Target, the PTS IIA-like nitrogen-regulatory protein PtsN from Ruminobacter: MSHFLSELLEKDSVLSPVLCYSKKKTFEVISTAASKKVGIPTINLLKLLNDREDLGSTYIGNGFVMPHAVIPDDAKETSILLILDKPICYNVEENTFADVFLAFFLHEKTAAEHAEELELICKDLGDSIKIKQLRFIKNISTQVHVSLLRHFDSALNDEKSEKD

Starting binder, a nanobody (VHH): QVQLQESGGGLVQPGGSLRLSCAASGRSISDFNMSWFRQAPGKEREFVAVAVVLTGRTFYADSVQGRFTVSRDDAKNTVYLQMNSLKPEDTAVYYCAISDAGGFGFLMWYWGQGTQVTVSS

Folding the sequences together gives this model.
Amino acid sequence: MSHFLSELLEKDSVLSPVLCYSKKKTFEVISTAASKKVGIPTINLLKLLNDREDLGSTYIGNGFVMPHAVIPDDAKETSILLILDKPICYNVEENTFADVFLAFFLHEKTAAEHAEELELICKDLGDSIKIKQLRFIKNISTQVHVSLLRHFDSALNDEKSEKD
Amino acid sequence: QVQLQESGGGLVQPGGSLRLSCAASGRSISDFNMSWFRQAPGKEREFVAVAVVLTGRTFYADSVQGRFTVSRDDAKNTVYLQMNSLKPEDTAVYYCAISDAGGFGFLMWYWGQGTQVTVSS
Repeated sequence: MSHFLSELLEKDSVLSPVLCYSKKKTFEVISTAASKKVGIPTINLLKLLNDREDLGSTYIGNGFVMPHAVIPDDAKETSILLILDKPICYNVEENTFADVFLAFFLHEKTAAEHAEELELICKDLGDSIKIKQLRFIKNISTQVHVSLLRHFDSALNDEKSEKD
Repeated sequence: QVQLQESGGGLVQPGGSLRLSCAASGRSISDFNMSWFRQAPGKEREFVAVAVVLTGRTFYADSVQGRFTVSRDDAKNTVYLQMNSLKPEDTAVYYCAISDAGGFGFLMWYWGQGTQVTVSS
């Protein structure tokens, strides 16, 4: 259980910091990075992310977004962490801004089996001081990578010990 | 908005069968993936099965594959878990959960209260 994120989020999949000025460009950057890992063209991954967003926003809160898409069973699964240099407008009507994006490209079965782990990541980063810590160190992507993985290894272990 | 009520749990002998129900109200189950999870005493809650609404596909944990079947009845707004060839290690509280139809189902919006299944001689 504690290895889920570490097996998906490789060091070179942490893009921090990145300069983008729109949600569209940010999803394009994420899709380009994911394409190199999963072997599916950028335009196809971008379409999958946008199709998912059209069913309901993947904005979590406090500038944190968890974009995601189901990919074919024969493609490699991956995660991309993108931290923007400056927040972008995510939804004008709701006055929401985003700068931290943790994206997942998974097989349907993997997502179902790890749904609670994904939910834990979502809730923890959505309400956590951890997002603020990641912003503070964003200029050093290797520190961002290590800090995030150590955080969830510790958080998962602590929650398992305390039992909800 | 969405309310889930599990039922059908109970005591059964090894090798027996049970059918769990999860009745949803407030919204149509056609809006959601419907999942089953279980939690044995002293253990973490674990995935059991899912019915994916957009594709119609079903997935099962390896420990229950071939023995459990998830299905739905749109007219009753209800999801079922048919559990056959039950083993003592299937003893747990079983939870129904719903999740966002547009993705992985990890944006979990609501959980049921659970129903106890006990498999014992």

The site on PtsN combined strand residues, including His68, Ala69 and Val70, with a helical stretch from Glu108 to Cys122 rich in glutamate and alanine. The target's Arg52 and Asp73 added further charges. In the starting model, the nanobody's CDR3 loop reached the strands and Arg52, CDR2 lay beside the target's Glu108, and framework residues met the target's Ala112, Glu113 and Glu116. Numbering ran sequentially along each chain, without an antibody numbering scheme.

All structures and binding effects were computed, and would need experimental confirmation. Each variant was compared with its parent sequence, the best design up to that point.

## Variant 1: positions 55 and 105

Thr55→Tyr in CDR2 with Gly105→Glu in CDR3 was flagged as probably binding far more loosely than the parent sequence. No reliable model of the complex emerged. Thr55 had formed a hydrogen bond with the target's Glu108, while Gly105 had no consistent contact. A long tyrosine may have been unable to reproduce that bond, or glutamate may have strained the loop beside an acidic helix, but the effects could not be separated.

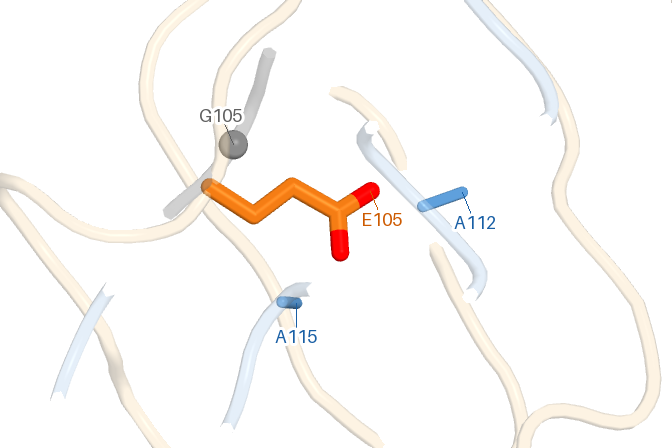
Gly105→Glu is shown near the target's Ala112 and Ala115, with the old residue gray, the new one orange and target residues blue. In every panel, a dashed line is a polar contact in that particular model; some don't hold up in repeat predictions, and the text doesn't count them.

## Variant 2: positions 52 and 109

The next variant combined Val52→Ile in CDR2 with Trp109→Leu in CDR3, and was predicted to be a stronger binder than the parent sequence. The contacts did not explain this. Val52 had rested against the target's Glu108, whereas isoleucine made no lasting contact, and neither residue at 109 held the target. The binder even lost Thr55's hydrogen bond to Glu108 and Asp100's salt bridge to the target's Arg52. Both replacements were carried forward, with neither credited alone.

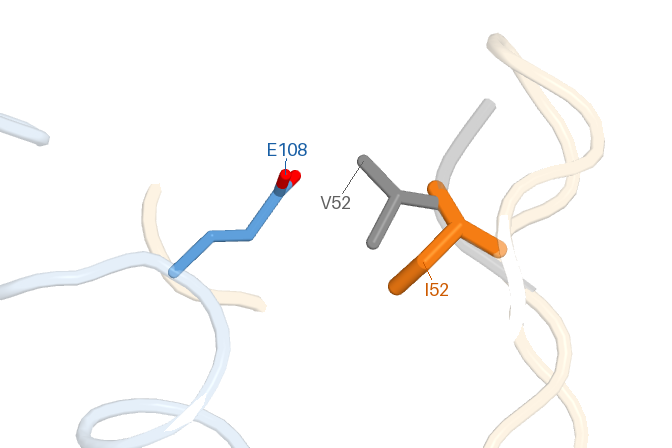
Val52→Ile is shown beside the target's Glu108.

## Variant 3: position 104

Phe104→Trp in CDR3 left the binder about as potent as the parent sequence in the prediction. The phenylalanine sat among the target's His68, Ala69, Val70, Phe104, Leu106 and Ala111. Tryptophan kept these neighbours and also reached the target's Leu118, while smaller contacts came and went elsewhere. This mostly nonpolar pocket apparently accepted a larger aromatic ring without rewarding it, and phenylalanine stayed.

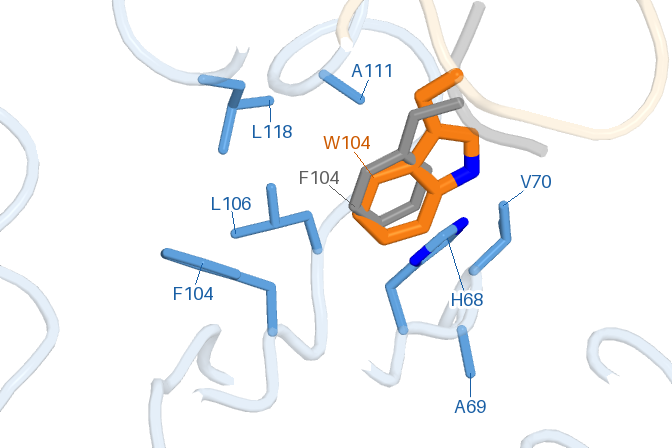
Phe104→Trp is shown among the target's His68, Ala69, Val70, Phe104, Leu106, Ala111 and Leu118.

## Variant 4: positions 57 and 107

With Arg57→Tyr in CDR2 and Leu107→Glu in CDR3, predicted affinity sank below that of the parent sequence. Arg57 had formed a salt bridge with the target's Glu108, which the uncharged tyrosine only grazed. Leu107 had brushed the target's Glu119, and glutamate there made no stable contact. Losing a charge pair and placing an acid near another acid were both plausible costs, and neither replacement was kept.

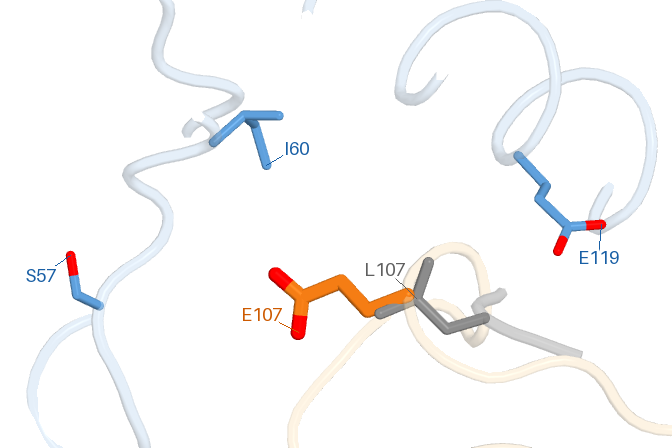
Leu107→Glu is shown with the target's Ser57, Ile60 and Glu119.

## Variant 5: position 102

Gly102→Tyr in CDR3 was flagged as probably binding more tightly than the parent sequence. Glycine, lacking a side chain, had no persistent contact in the parent model. Tyrosine lay against the target's Arg52 and Leu55, where a flat ring could plausibly cover both the arginine and the nonpolar leucine. Elsewhere, the binder's Glu44 gained a salt bridge to the target's Lys160 and its Leu109 met the target's Glu119, although Phe37 and Phe106 each gave up some packing. This variant became the parent sequence.

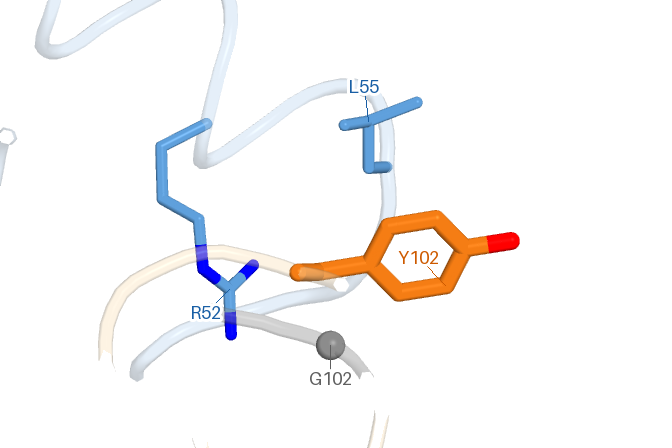
Gly102→Tyr is shown with the target's Arg52 and Leu55.

## Variant 6: positions 59 and 107

Built with Phe59→Pro in CDR2 and Leu107→Tyr in CDR3, this variant was predicted to be a much weaker binder than the parent sequence. Its placement on the target became uncertain. Phe59 had leaned on the target's Glu108 and Lys109, and Leu107 had lightly touched the target's Arg52, Ile60, His68 and Cys122. Proline removed an aromatic surface and may have distorted the backbone, while tyrosine may have crowded its neighbours. Either could have been responsible.

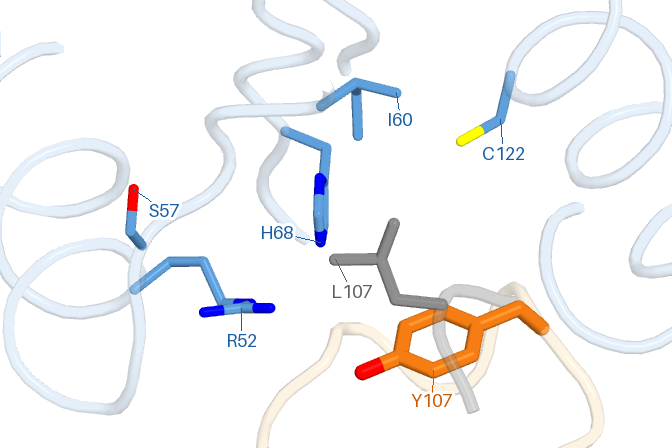
Leu107→Tyr is shown with the variant overlaid on the earlier design's pose, near the target's Arg52, Ser57, Ile60, His68 and Cys122.

## Variant 7: position 103

Gly103→Ser in CDR3 gave a computed potency roughly equal to that of the parent sequence. Glycine had only skimmed the target's Arg52, His68 and Val70. Serine formed a hydrogen bond to Arg52, as did the backbone of the binder's Tyr102, but the binder's Phe104 lost contact with the target's Phe104. New hydrogen bonds often replace bonds to water and so add little, which may have applied here. Glycine was retained.

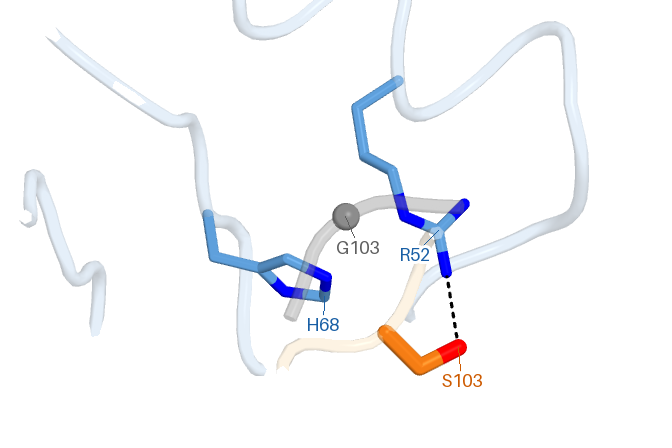
Gly103→Ser is shown beside the target's Arg52 and His68.

## Variant 8: position 109

After Leu109→Glu in CDR3, modelled affinity fell below that of the parent sequence. Leucine had rested against the target's Glu119, whereas glutamate found no steady partner. A leucine can cover the carbon stem of a glutamate without opposing its charge, but a second glutamate would likely be repelled. Renewed contact between the binder's Phe37 and the target's Glu116 did not compensate, so leucine stayed.

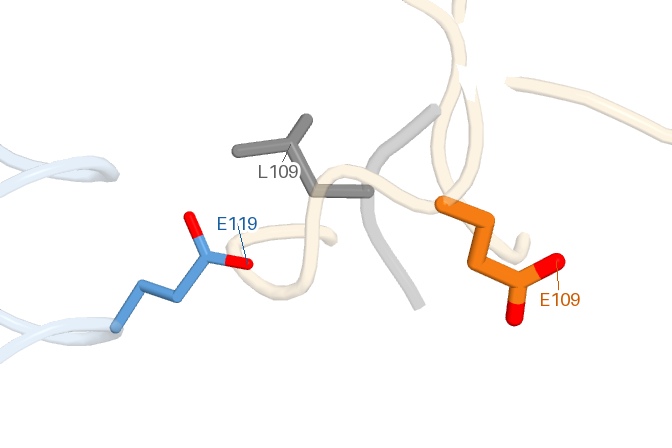
Leu109→Glu is shown near the target's Glu119.

## Variant 9: position 55

Thr55→Ser in CDR2 was flagged as a probably tighter binder than the parent sequence. By this stage the threonine made only glancing contact with the target's Glu108, whereas serine formed a hydrogen bond with it. Both side chains carry a hydroxyl, but without threonine's methyl group, serine may have been freer to point it at the carboxylate. The replacement was carried forward.

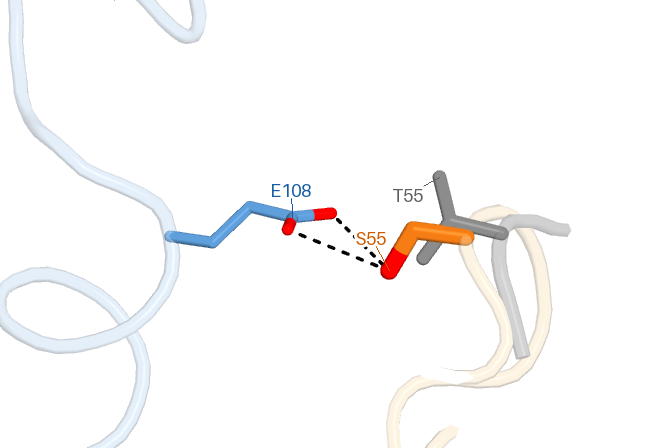
Thr55→Ser is shown beside the target's Glu108.

## Variant 10: positions 59 and 104

The variant carrying Phe59→Glu in CDR2 and Phe104→Thr in CDR3 was expected to be far weaker than the parent sequence. It yielded no trustworthy bound arrangement. Phe59 had covered the target's Glu108 and Lys109, and the binder's Phe104 had filled the pocket around the target's Val70, Leu106 and Leu118. Glutamate brought a like charge toward Glu108, and threonine was probably too small and polar for the pocket. Their separate costs remained unknown.

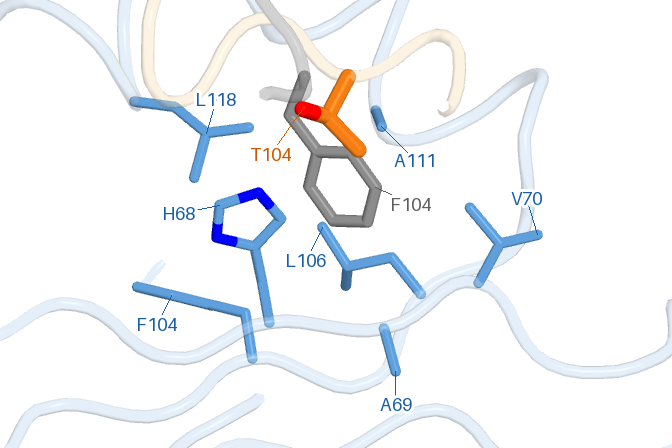
Phe104→Thr is shown with the target's His68, Ala69, Val70, Phe104, Leu106, Ala111 and Leu118.

## Variant 11: position 106

Phe106→Glu in CDR3 rendered the binder less potent than the parent sequence in the model. The ring had nestled among the target's Met66, His68, Leu118, Glu119 and Cys122, but glutamate held none of them. The binder shifted position, and its Phe104 lost the target's Ala69, Leu106 and Ala111. A charge seemed poorly suited to this largely nonpolar patch, and the ring may also have helped seat its aromatic neighbour.

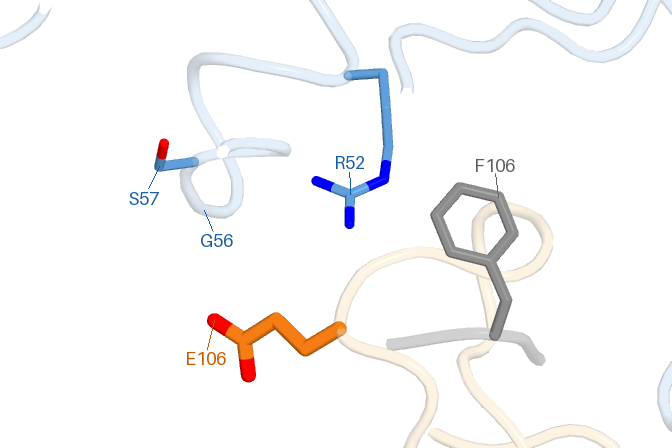
Phe106→Glu is shown with the old binder overlaid on the new pose, near the target's Arg52, Gly56 and Ser57.

## Variant 12: position 57

With Arg57→Lys in CDR2, computed affinity dropped below that of the parent sequence. Arginine had formed salt bridges with both Asp73 and Glu108 of the target, while lysine reached only Glu108. The binder's Ser55 also lost its hydrogen bond, and its Leu109 left the target's Ala115. Positive charge alone seemed insufficient, probably because arginine's broad guanidinium group could span acids that lysine's compact tip could not.

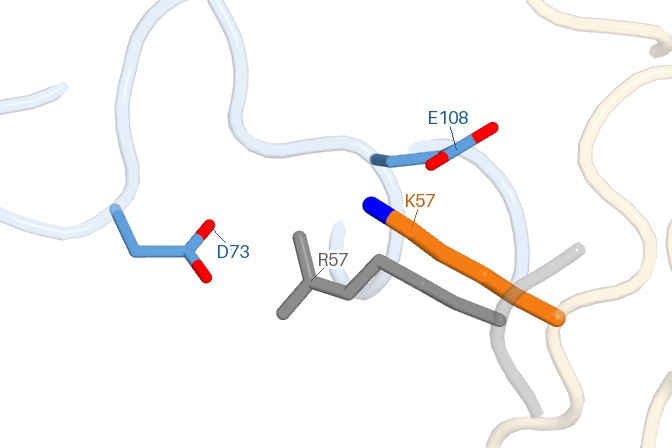
Arg57→Lys is shown with the target's Asp73 and Glu108.

## Variant 13: position 102

Tyr102→Gly, a reversion in CDR3, was flagged as probably looser than the parent sequence. Tyrosine had covered the target's Arg52 and Leu55 and made a backbone hydrogen bond to Arg52, whereas glycine scarcely met either. Among other changes, the binder's Tyr60 lost a backbone hydrogen bond to the target's Lys109. The reversion supported the view that the tyrosine itself had helped, and it was retained.

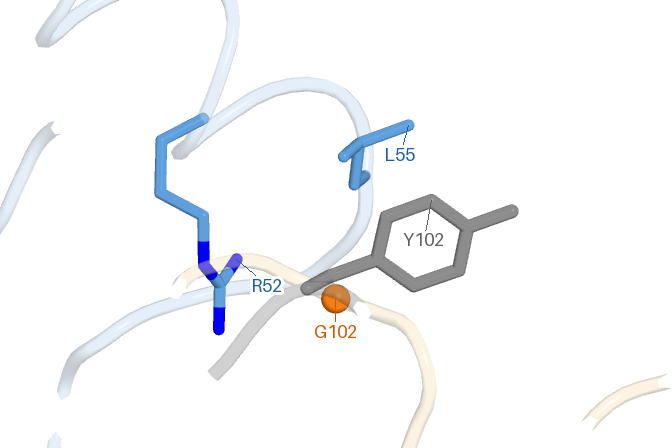
Tyr102→Gly is shown with the target's Arg52 and Leu55.

## Variant 14: position 106

The Phe106→Tyr variant, altered in CDR3, was predicted to be weaker toward the target than the parent sequence. Tyrosine kept all of phenylalanine's neighbours and added hydrogen bonds to the target's His68 and the backbone of its Met66. The contacts therefore did not account for the loss. Possibly, stripping water from the hydroxyl cost more than these bonds returned, consistent with the patch also disfavoring glutamate.

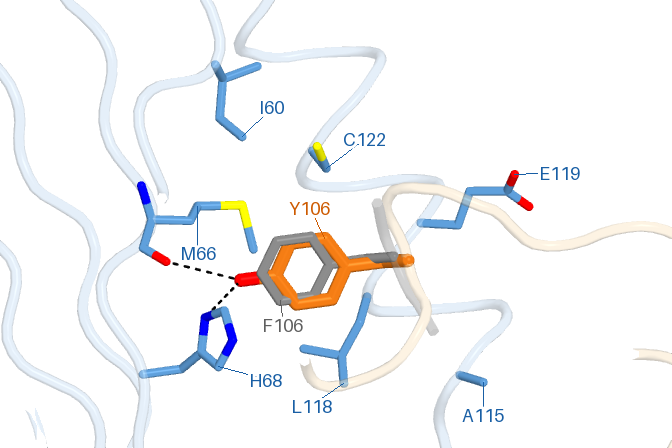
Phe106→Tyr is shown among the target's Ile60, Met66, His68, Ala115, Leu118, Glu119 and Cys122.

## Variant 15: position 107

Leu107→Phe in CDR3 was expected to make the binder less potent than the parent sequence. Leucine had only brushed the target's Arg52 and Ile60. Phenylalanine pressed against the target's Ile60 and Cys122, and the binder's Phe37 regained the target's Glu116. These gains left the outcome unexplained, though a rigid ring may have strained the loop. Leucine stayed.

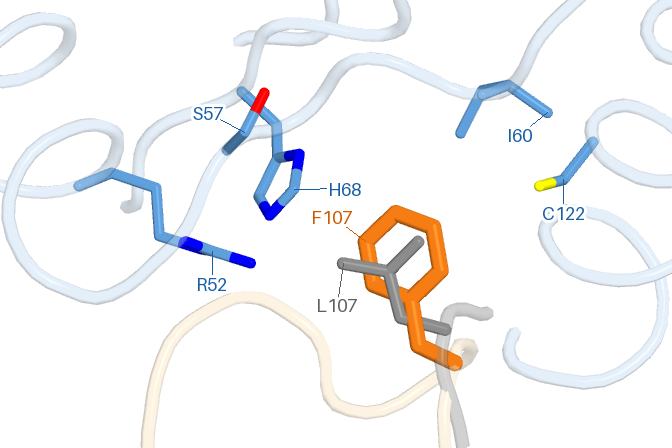
Leu107→Phe is shown with the target's Arg52, Ser57, Ile60, His68 and Cys122.

## Variant 16: positions 55 and 103

With Ser55→Asp in CDR2 and Gly103→Leu in CDR3, predicted affinity sank far below that of the parent sequence. Serine's hydrogen bond to the target's Glu108 disappeared, and aspartate made no lasting contact, as like charges would suggest. Leucine, like glycine, merely grazed the target's Arg52 and His68, adding bulk without evident benefit. The loss could not be assigned to either replacement alone.

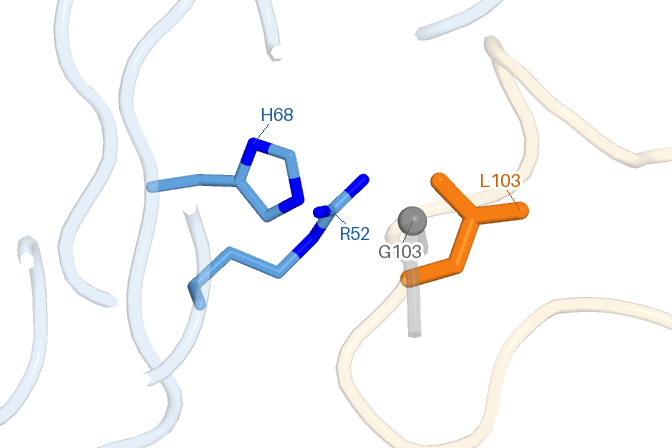
Gly103→Leu is shown beside the target's Arg52 and His68.

## Variant 17: position 102

Tyr102→Leu in CDR3 was flagged as probably binding less tightly than the parent sequence. Leucine preserved the backbone hydrogen bond to the target's Arg52 and the contact with the target's Leu55, but no longer lay against the arginine. Together with the glycine reversion, this suggested that the ring's contact with Arg52 mattered beyond simple hydrophobic bulk.

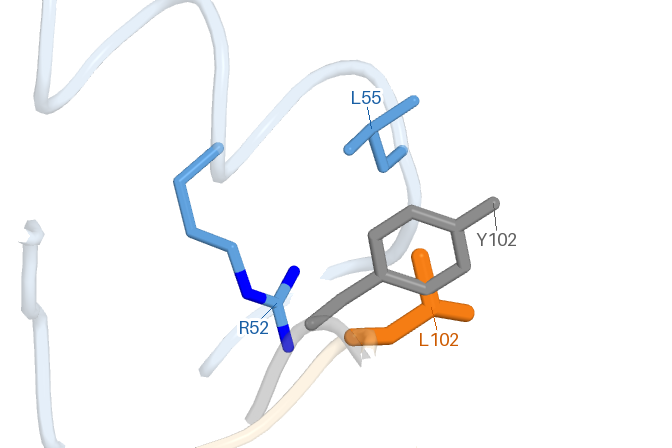
Tyr102→Leu is shown with the target's Arg52 and Leu55.

## The resulting design

The best design was variant 9, carrying Val52→Ile, Thr55→Ser, Gly102→Tyr and Trp109→Leu. It was predicted to bind far better than the starting nanobody, with a confidently modelled interface.

Final sequence: QVQLQESGGGLVQPGGSLRLSCAASGRSISDFNMSWFRQAPGKEREFVAVAIVLSGRTFYADSVQGRFTVSRDDAKNTVYLQMNSLKPEDTAVYYCAISDAYGFGFLMLYWGQGTQVTVSS

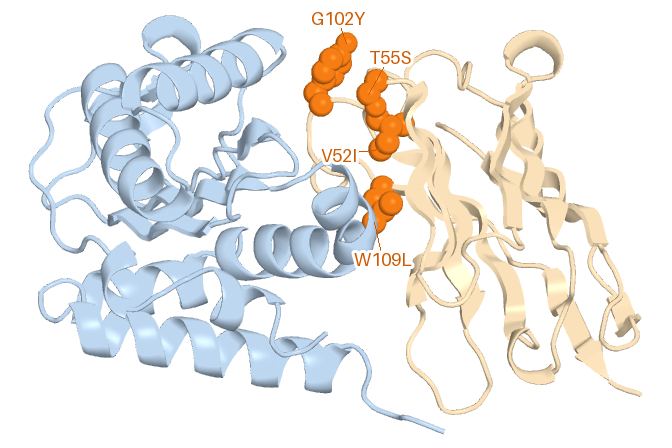
The whole final complex is shown with the target pale blue, the binder pale orange and the side chains that differ from the start as orange spheres.

The predictions favored an aromatic core in CDR3: tyrosine at 102 against the target's Arg52 and Leu55, phenylalanine or tryptophan at 104 in the pocket around the target's Val70, and phenylalanine at 106 beside the target's Met66 and Leu118. Leucine was preferred to phenylalanine at 107 and to glutamate at 109, while glycine and serine served about equally at 103.

In CDR2, they favored serine at 55 to hydrogen bond with the target's Glu108, and arginine at 57 to bridge that residue and Asp73. The binder's Phe59 looked worth keeping, although it was only replaced in paired changes. Framework salt bridges, from the binder's Glu44, Arg45 and Asp62 to the target's Lys160, Glu116 and Lys109 respectively, completed the interface but went untested.

The predictions disfavored new acidic side chains facing this glutamate-rich site, polar groups at 106, and loss of the ring at 102. Extra contacts alone did not ensure a predicted gain, so each position seemed to need a side chain matched in shape and polarity to its patch of the target.